# A helical minibinder for the autoproteolytic subunit of DNA polymerase V

A tryptophan on a strand near the end of the chain is the landmark of this site. The target is the autoproteolytic subunit of the bacterial translesion DNA polymerase V, and the binder is an 82-residue helical protein. Every structure and binding effect described here is computed rather than measured.

Target: MEGLKIYQGGSAKKQRNEVKLSQKAETGFVSPAADHLQKPLDLEELIVHRPAATFYVRAEGNAMKASGVQDGDILVVDRSVHPSDGNIVIAAIEEEPVIRRLVKRGSRLFLISDDSRFEPITIHPDTNWLIWGVITHVIHRYEV

Starting binder: DDDLAEFFDLLLRSQADFFAELSESIENEDDEEELLERAEEYYREIMRRAREHFDERMARQAERQIRFSFRFWRERLAAHLR

Modelled complex:
Amino acid sequence: MEGLKIYQGGSAKKQRNEVKLSQKAETGFVSPAADHLQKPLDLEELIVHRPAATFYVRAEGNAMKASGVQDGDILVVDRSVHPSDGNIVIAAIEEEPVIRRLVKRGSRLFLISDDSRFEPITIHPDTNWLIWGVITHVIHRYEV
Amino acid sequence: DDDLAEFFDLLLRSQADFFAELSESIENEDDEEELLERAEEYYREIMRRAREHFDERMARQAERQIRFSFRFWRERLAAHLR
């Protein structure tokens, strides 16, 4: 929903306010704050870009707490995103899932925690490893 | 070395490329048989590249990783279509 919108009661030059949504609003997202829009925010539209590649995963542990991933959080994982340096990923090392930061240094690959109690995991070509997907969002629910 | 860097790049991209392809096929309303054929063709292409660019040991590792990733792709497709 980028770009269309959205003129509210403005000048007469906004005469197409009702039919102005000619663009397939799905190409982006206009800023709701700038428009005083009352259009409901669709959270899934904001977070999910490729539904068939998107998973919701519950985090276990606190290895990435300093990066905002707490035990019990819901993680949005987009498996169509190419993993790159600095991404927080869900990986399987010898089929054990971990949540870590992917670090590339030259030809070497590491999975690193924000918590110094966890040693860096060096990915070797002979290790059974897989990057399941890149975490794009964290949903944290406070107690109520 | 360059071979190791290419090896990791191949593996890191393979899963993402599968899921990007899957998403595009669903948007185009391709049927299940066509989706599976495209996935298999993509799998064969990645395997061919691995055999051409890496020594025998690294090519075998790439094959295991690609099969591992392909398993998760099929699970997602089956869940979506059912």
């Amino acid at each position: 929903m980028e770009g269309l919108k959205i003129y509210q009661g403005g000048s007469a030059k906004k005469q197409r306010n009702e039919v102005k949504l000619s663009q397939k609003a799905e190409t982006g997202f206009v800023s709701p704050a700038a428009d005083h829009l009352q259009k409901p925010l669709d959270l899934e539209e904001l977070i999910v870009h490729r539904p068939a590649a998107t998973f919701y995963v519950r985090a276990e542990g606190n290895a990435m707490k300093a990066s905002g991933v707490q035990d019990g959080d819901i993680l949005v994982v987009d498996r169509s995103v190419h993993p790159s340096d600095g991404n927080i990923v869900i990986a399987a090392i010898e089929e054990e899932p971990v949540i870590r930061r992917l670090v590339k240094r030259g030809s070497r690959l590491f999975l690193i925690s924000d918590d110094s109690r966890f040693e860096p995991i060096t990915i070797h070509p002979d290790t059974n490893w897989l990057i399941w997907g890149v975490i794009t969002h964290v949903i944290h629910r406070y107690e109520v | 070395d360059d071979d190791l860097a290419e090896f990791f790049d191949l593996l890191l991209r393979s899963q993402a490329d599968f899921f990007a392809e899957l998403s595009e096929s669903i948007e185009n309303e391709d049927d299940e048989e066509e989706l599976l054929e495209r996935a298999e063709e993509y799998y064969r292409e990645i395997m061919r590249r691995a055999r051409e660019h890496f020594d025998e040991r690294m090519a075998r590792q790439a094959e295991r990783q690609i099969r591992f990733s392909f398993r998760f792709w099929r699970e997602r497709l089956a869940a979506h279509l059912r």

The landmark is the target's Trp129, and the binder faces the site with helices 1 and 3. Each trial makes one substitution in the parent sequence, meaning the best design so far, and is judged against it.

Trial 1. The Leu12→Lys substitution compromises predicted affinity. In helix 1, Leu12 rests on the target's Pro83, Leu109 and Ile131. The lysine variant has no reliable pose, so its contacts are unknown, but burying a charge among these nonpolar residues is probably costly.

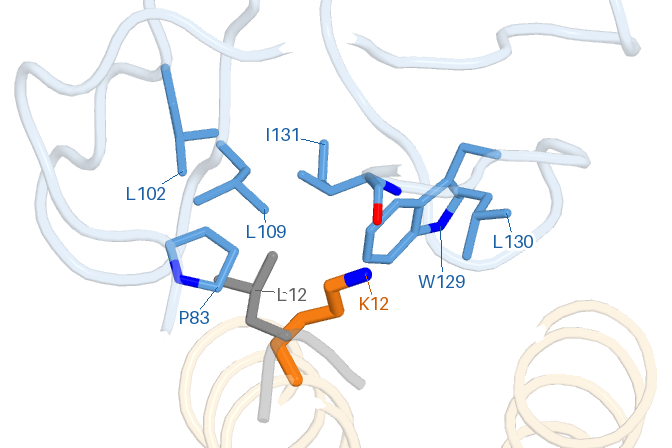
Leu12→Lys laid onto the earlier pose near target Pro83, Leu109 and Ile131, with the old side chain gray, the new one orange and target residues blue. In every panel, a dashed line is a polar contact in that particular model; the discussion ignores those that don't recur across predictions.

Trial 2. Evaluating Asp2→Glu suggests unchanged binding. Neither acid, at the start of helix 1, keeps a steady hold on the target, so the extra methylene appears to have little to act on.

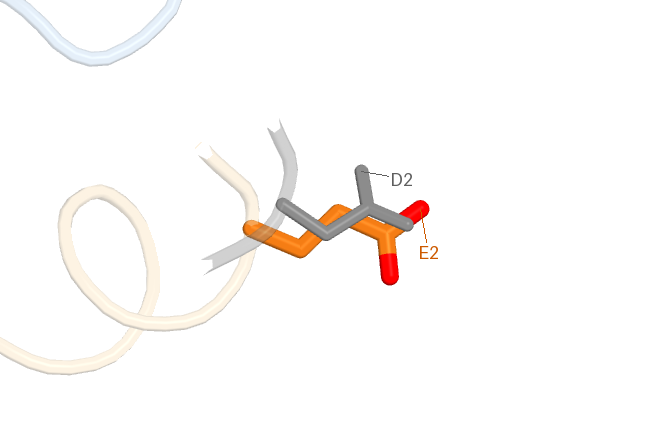
Asp2→Glu, with no target residue close enough to draw.

Trial 3. If we introduce Arg57→Thr, predicted binding holds steady. Arg57, in helix 3, forms a salt bridge with the target's Asp126, while threonine makes no lasting contact. The bridge seems dispensable, as solvent-exposed ion pairs often are.

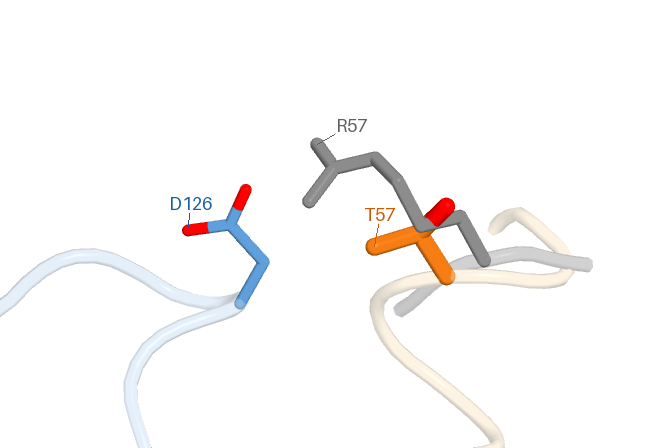
Arg57→Thr near target Asp126, with the old binder laid onto the new pose.

Trial 4. Following Phe19→Ile, computed affinity is maintained. The helix 1 phenylalanine touches the target's Ala53, Phe55, Arg79 and Ser80, and isoleucine keeps only the last two. The ring's extra reach apparently brings little net benefit.

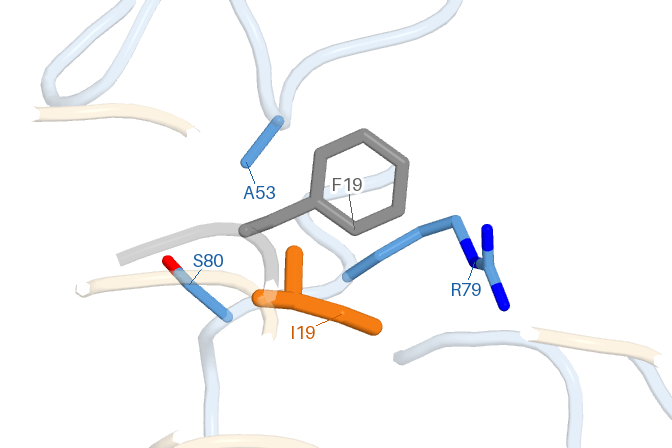
Phe19→Ile near target Ala53, Arg79 and Ser80, with the old binder laid onto the new pose.

Trial 5. For Leu11→Glu, the predicted effect on binding is unfavorable. Leu11, in helix 1, lies against the target's Trp129. The variant cannot be placed with confidence, though a carboxylate is plausibly a poor replacement for hydrocarbon beside the indole ring.

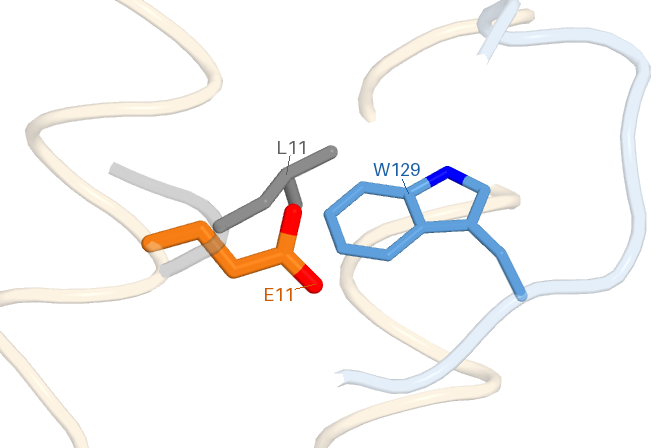
Leu11→Glu beside target Trp129.

Trial 6. Gln61→Asp is worth a look, because it barely moves predicted binding. In helix 3, aspartate still touches the target's Pro125 and Asp126 but lacks glutamine's hydrogen bond to the Pro125 backbone. The binder's Arg76 also loses its bonds to the backbone of target Pro51 and Ala52. New contacts, such as binder Ile26 with Ala52, may compensate.

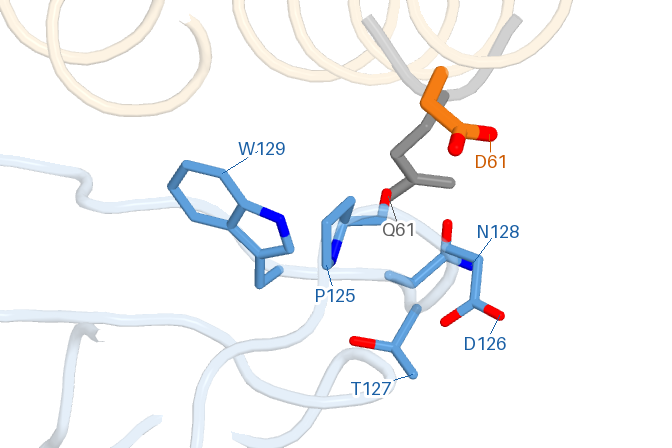
Gln61→Asp beside the target segment from Pro125 to Trp129.

Trial 7. The Phe7→Leu substitution spares modelled affinity. Phe7, in helix 1, leans on the target's Pro125, and leucine gives up that contact, which suggests that it is peripheral. The parent sequence is still the starting binder.

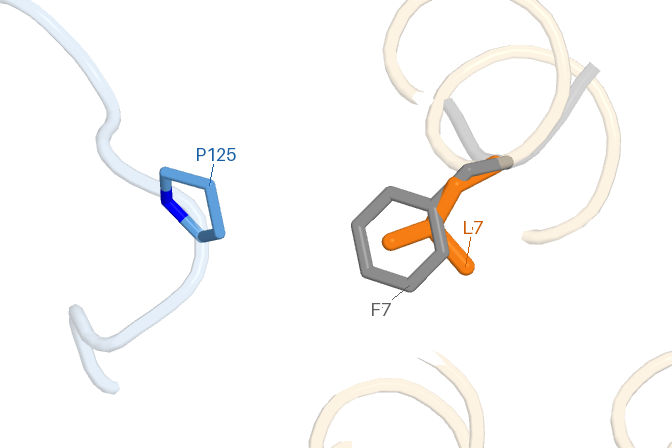
Phe7→Leu near target Pro125.

Trial 8. Evaluating Leu4→Phe suggests far better binding. Near the beginning of helix 1, leucine reaches only the target's Pro125, whereas phenylalanine also meets Leu109, Ile123, His124 and Trp129. The binder's Phe8 additionally gains target Leu102 and Ile131. The larger ring probably fills spare room in a hydrophobic patch and helps seat its neighbor. Phe4 enters the parent sequence.

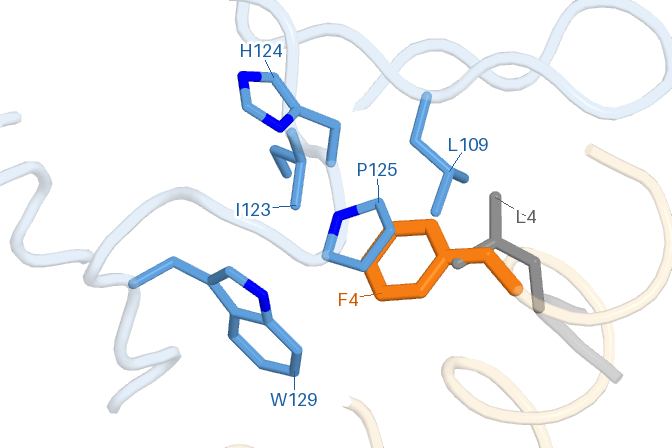
Leu4→Phe among target Leu109, Ile123, His124, Pro125 and Trp129, with the old binder laid onto the new pose.

Trial 9. If we introduce Phe8→Leu, the prediction is looser binding. One helical turn from Phe4, the Phe8 ring spans the target's Leu102, Leu109, Ile123, Trp129 and Ile131. Leucine retains only Leu109 and Trp129, and Phe4 loses touch with Leu109. A smaller side chain seems to leave the patch underfilled.

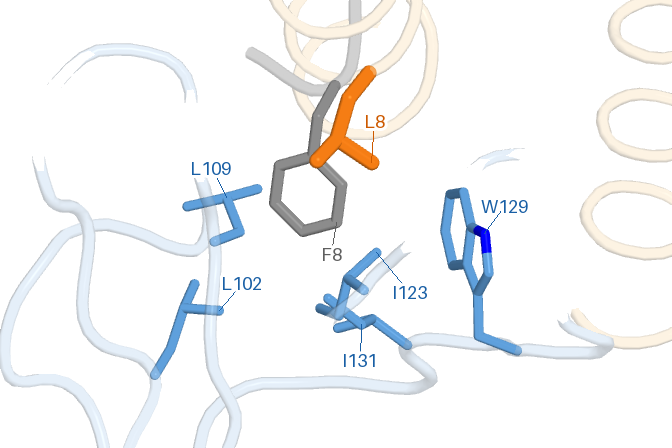
Phe8→Leu among target Leu102, Leu109, Ile123, Trp129 and Ile131.

Trial 10. After Arg64→Tyr, computed affinity decreases. From helix 3, arginine hydrogen-bonds to the target's Asn128 and lies against Leu130, while tyrosine merely touches Asn128. The binder's Gln61 and Gln65 also change backbone partners on the target. A flexible hydrogen-bond donor may suit this spot better than a rigid ring.

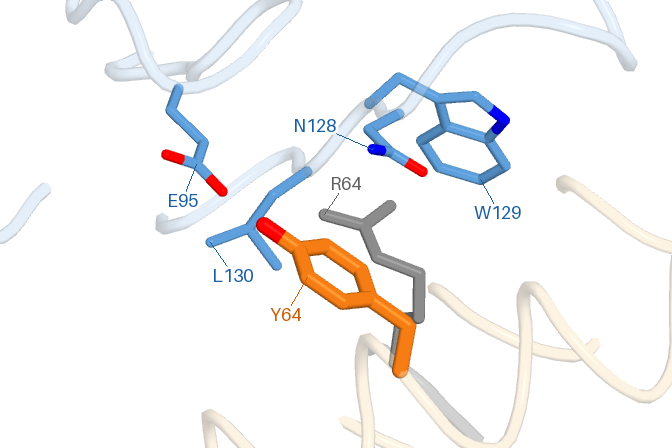
Arg64→Tyr near target Asn128, Trp129 and Leu130.

Trial 11. For Phe68→Asp, the predicted effect is essentially null. The helix 3 ring covers the target's Leu130 and Trp132. Aspartate still touches Leu130, hydrogen-bonds to Trp132 and forms a salt bridge with Arg79, while the binder's Ser69 loses its bond to that arginine. These exchanges may roughly cancel.

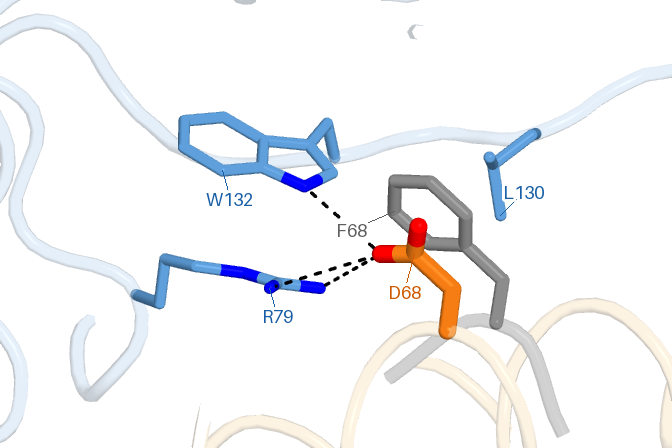
Phe68→Asp near target Arg79, Leu130 and Trp132.

Trial 12. Phe8→Ile merits attention, because it impairs modelled binding. Like leucine, isoleucine keeps the target's Leu109 and Trp129 but misses Leu102, Ile123 and Ile131, and Phe4 again loses Leu109. Together, the two variants imply that position 8 needs the size and shape of the ring as well as its hydrophobicity.

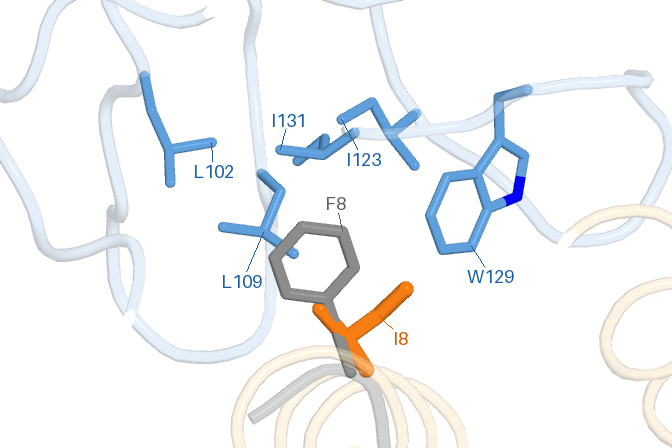
Phe8→Ile among target Leu102, Leu109, Ile123, Trp129 and Ile131.

Trial 13. The Ala16→Tyr substitution severely compromises predicted affinity. Ala16, in helix 1, sits against the target loop of Ser80, Val81 and His82. Tyrosine keeps these contacts and adds Pro83, while the distant binder residue Gln61 switches backbone partners. The bulky ring probably crowds the loop and shifts the binder, so more contact need not mean a better fit.

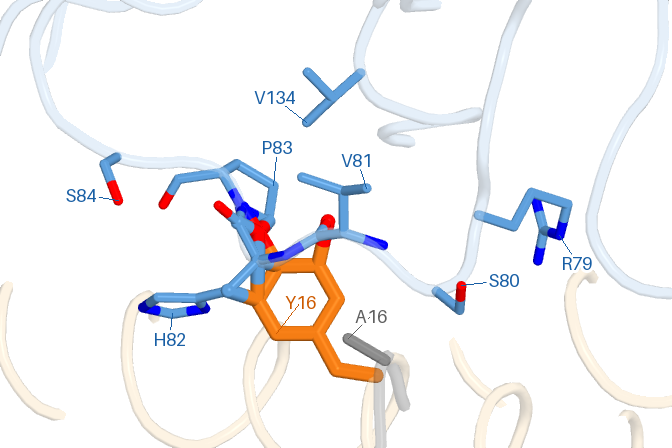
Ala16→Tyr beside the target segment from Arg79 to Ser84.

Trial 14. Evaluating Phe68→Glu suggests about the same binding. Glutamate keeps the target's Leu130 but loses Trp132, and it makes no salt bridge to Arg79. Since both acids are tolerated, position 68 seems to depend on neither the ring nor the bridge.

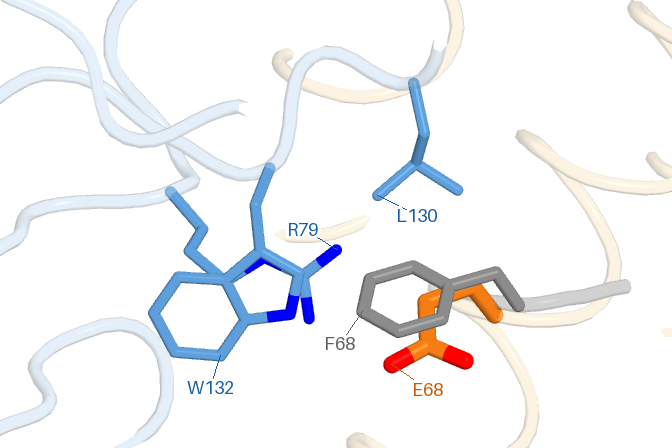
Phe68→Glu near target Arg79, Leu130 and Trp132.

Trial 15. If we introduce Ser69→Asn, we see tighter predicted binding. Both side chains hydrogen-bond from helix 3 to the target's Arg79, and the binder's Phe68 now also rests against that arginine. The longer amide may hold Arg79 in a better position, although the contacts change too little to be sure. Asn69 joins Phe4 in the parent sequence.

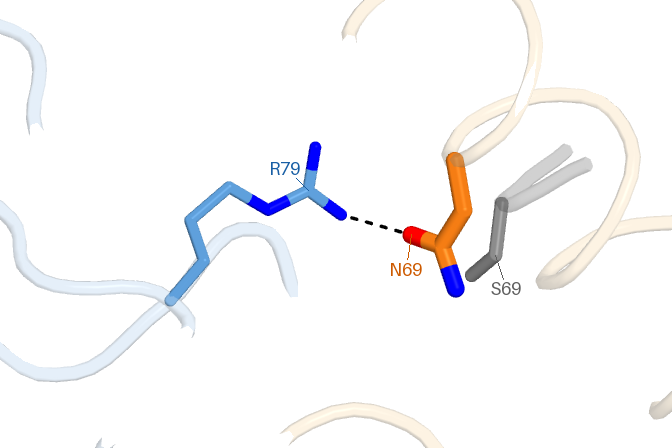
Ser69→Asn beside target Arg79.

Trial 16. Following Asp2→Glu, now made in the updated parent sequence, computed affinity is maintained. Aspartate only grazes the target's Ser107, and glutamate settles against it. This contact at the rim appears to add little.

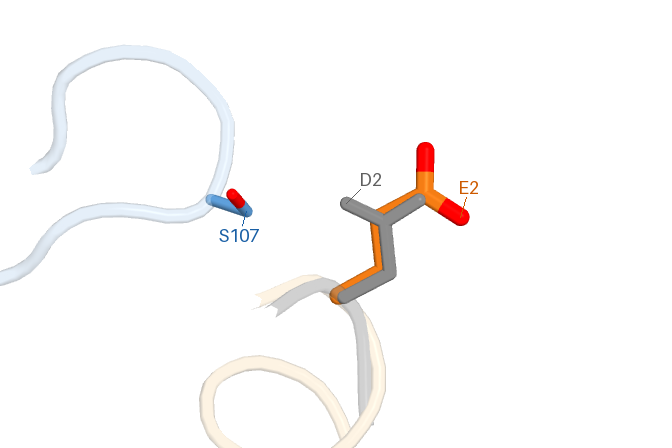
Asp2→Glu near target Ser107.

Trial 17. For Phe19→Ser, the predicted effect is favorable. Serine gives up the target's Ala53 but stays against Arg79 and Ser80, and the binder's Gln15 gains contact with Arg79. Isoleucine was neutral in an earlier parent sequence, so shedding the ring may not be enough: these polar neighbors seem to prefer something small and polar. Ser19 is carried forward.

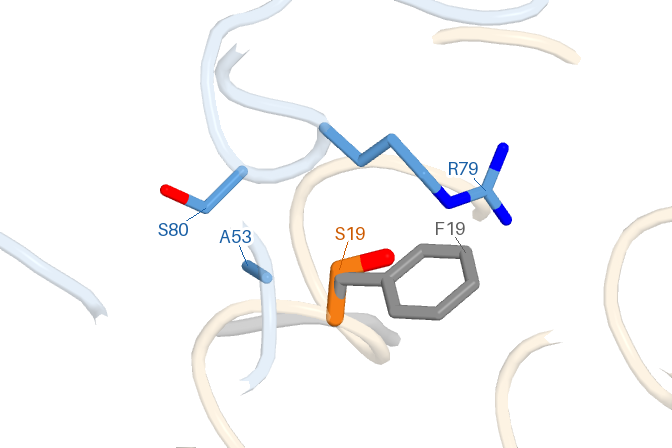
Phe19→Ser near target Ala53, Arg79 and Ser80, shown in close-up.

Trial 18. Ser23→Ala is worth a look, because it greatly impairs predicted binding. Both helix 1 residues touch the target's Arg50 and Ala52, but only serine hydrogen-bonds to the Ala52 backbone. The binder's Phe68 and Phe72 also lose contact with target Arg79 and Ala53, respectively. The hydroxyl probably anchors this end of the interface.

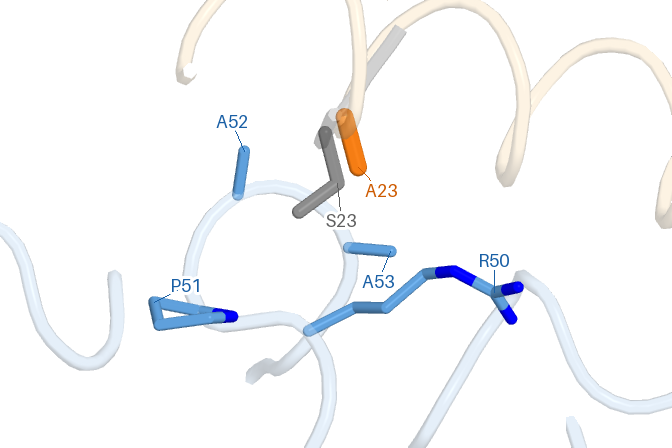
Ser23→Ala near target Arg50, Pro51, Ala52 and Ala53.

The best design overall carries Leu4→Phe, Ser69→Asn and Phe19→Ser. It is predicted to bind far better than the starting binder, and its interface is modelled with confidence.

Final binder: DDDFAEFFDLLLRSQADFSAELSESIENEDDEEELLERAEEYYREIMRRAREHFDERMARQAERQIRFNFRFWRERLAAHLR

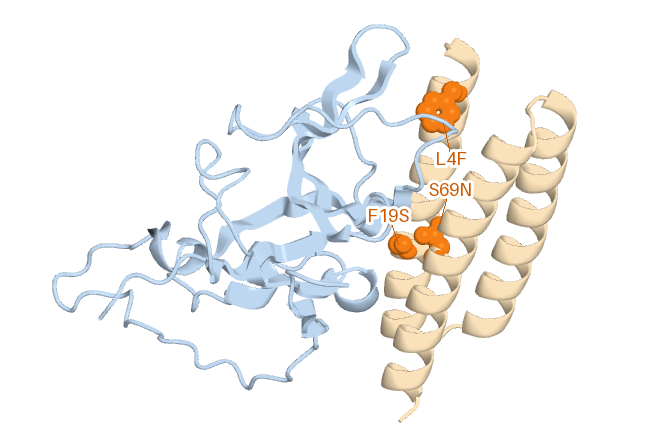
The final complex, with the target pale blue, the binder pale orange and the side chains that differ from the start as orange spheres.

The predictions favor a binder that fills the hydrophobic patch around the target's Leu109, Ile123, Trp129 and Ile131. Aromatic rings at binder positions 4 and 8 carry this part of the interface, supported by leucines at 11 and 12. Farther along helix 1, they favor small side chains: alanine at 16 against the Ser80 to His82 loop, serine at 19 beside Arg79, and serine at 23 to bond with the Ala52 backbone. On helix 3, they favor polar partners, with arginine at 64 for the target's Asn128 and asparagine at 69 for its Arg79.

Binder positions 2, 7, 57, 61 and 68 tolerate the substitutions tried, and making or breaking a salt bridge at 57 or 68 has little computed effect. The changes to avoid, according to the predictions, are a charge at 11 or 12, a smaller aliphatic residue at 4 or 8, tyrosine at 64 and, above all, bulk at 16 or loss of the hydroxyl at 23.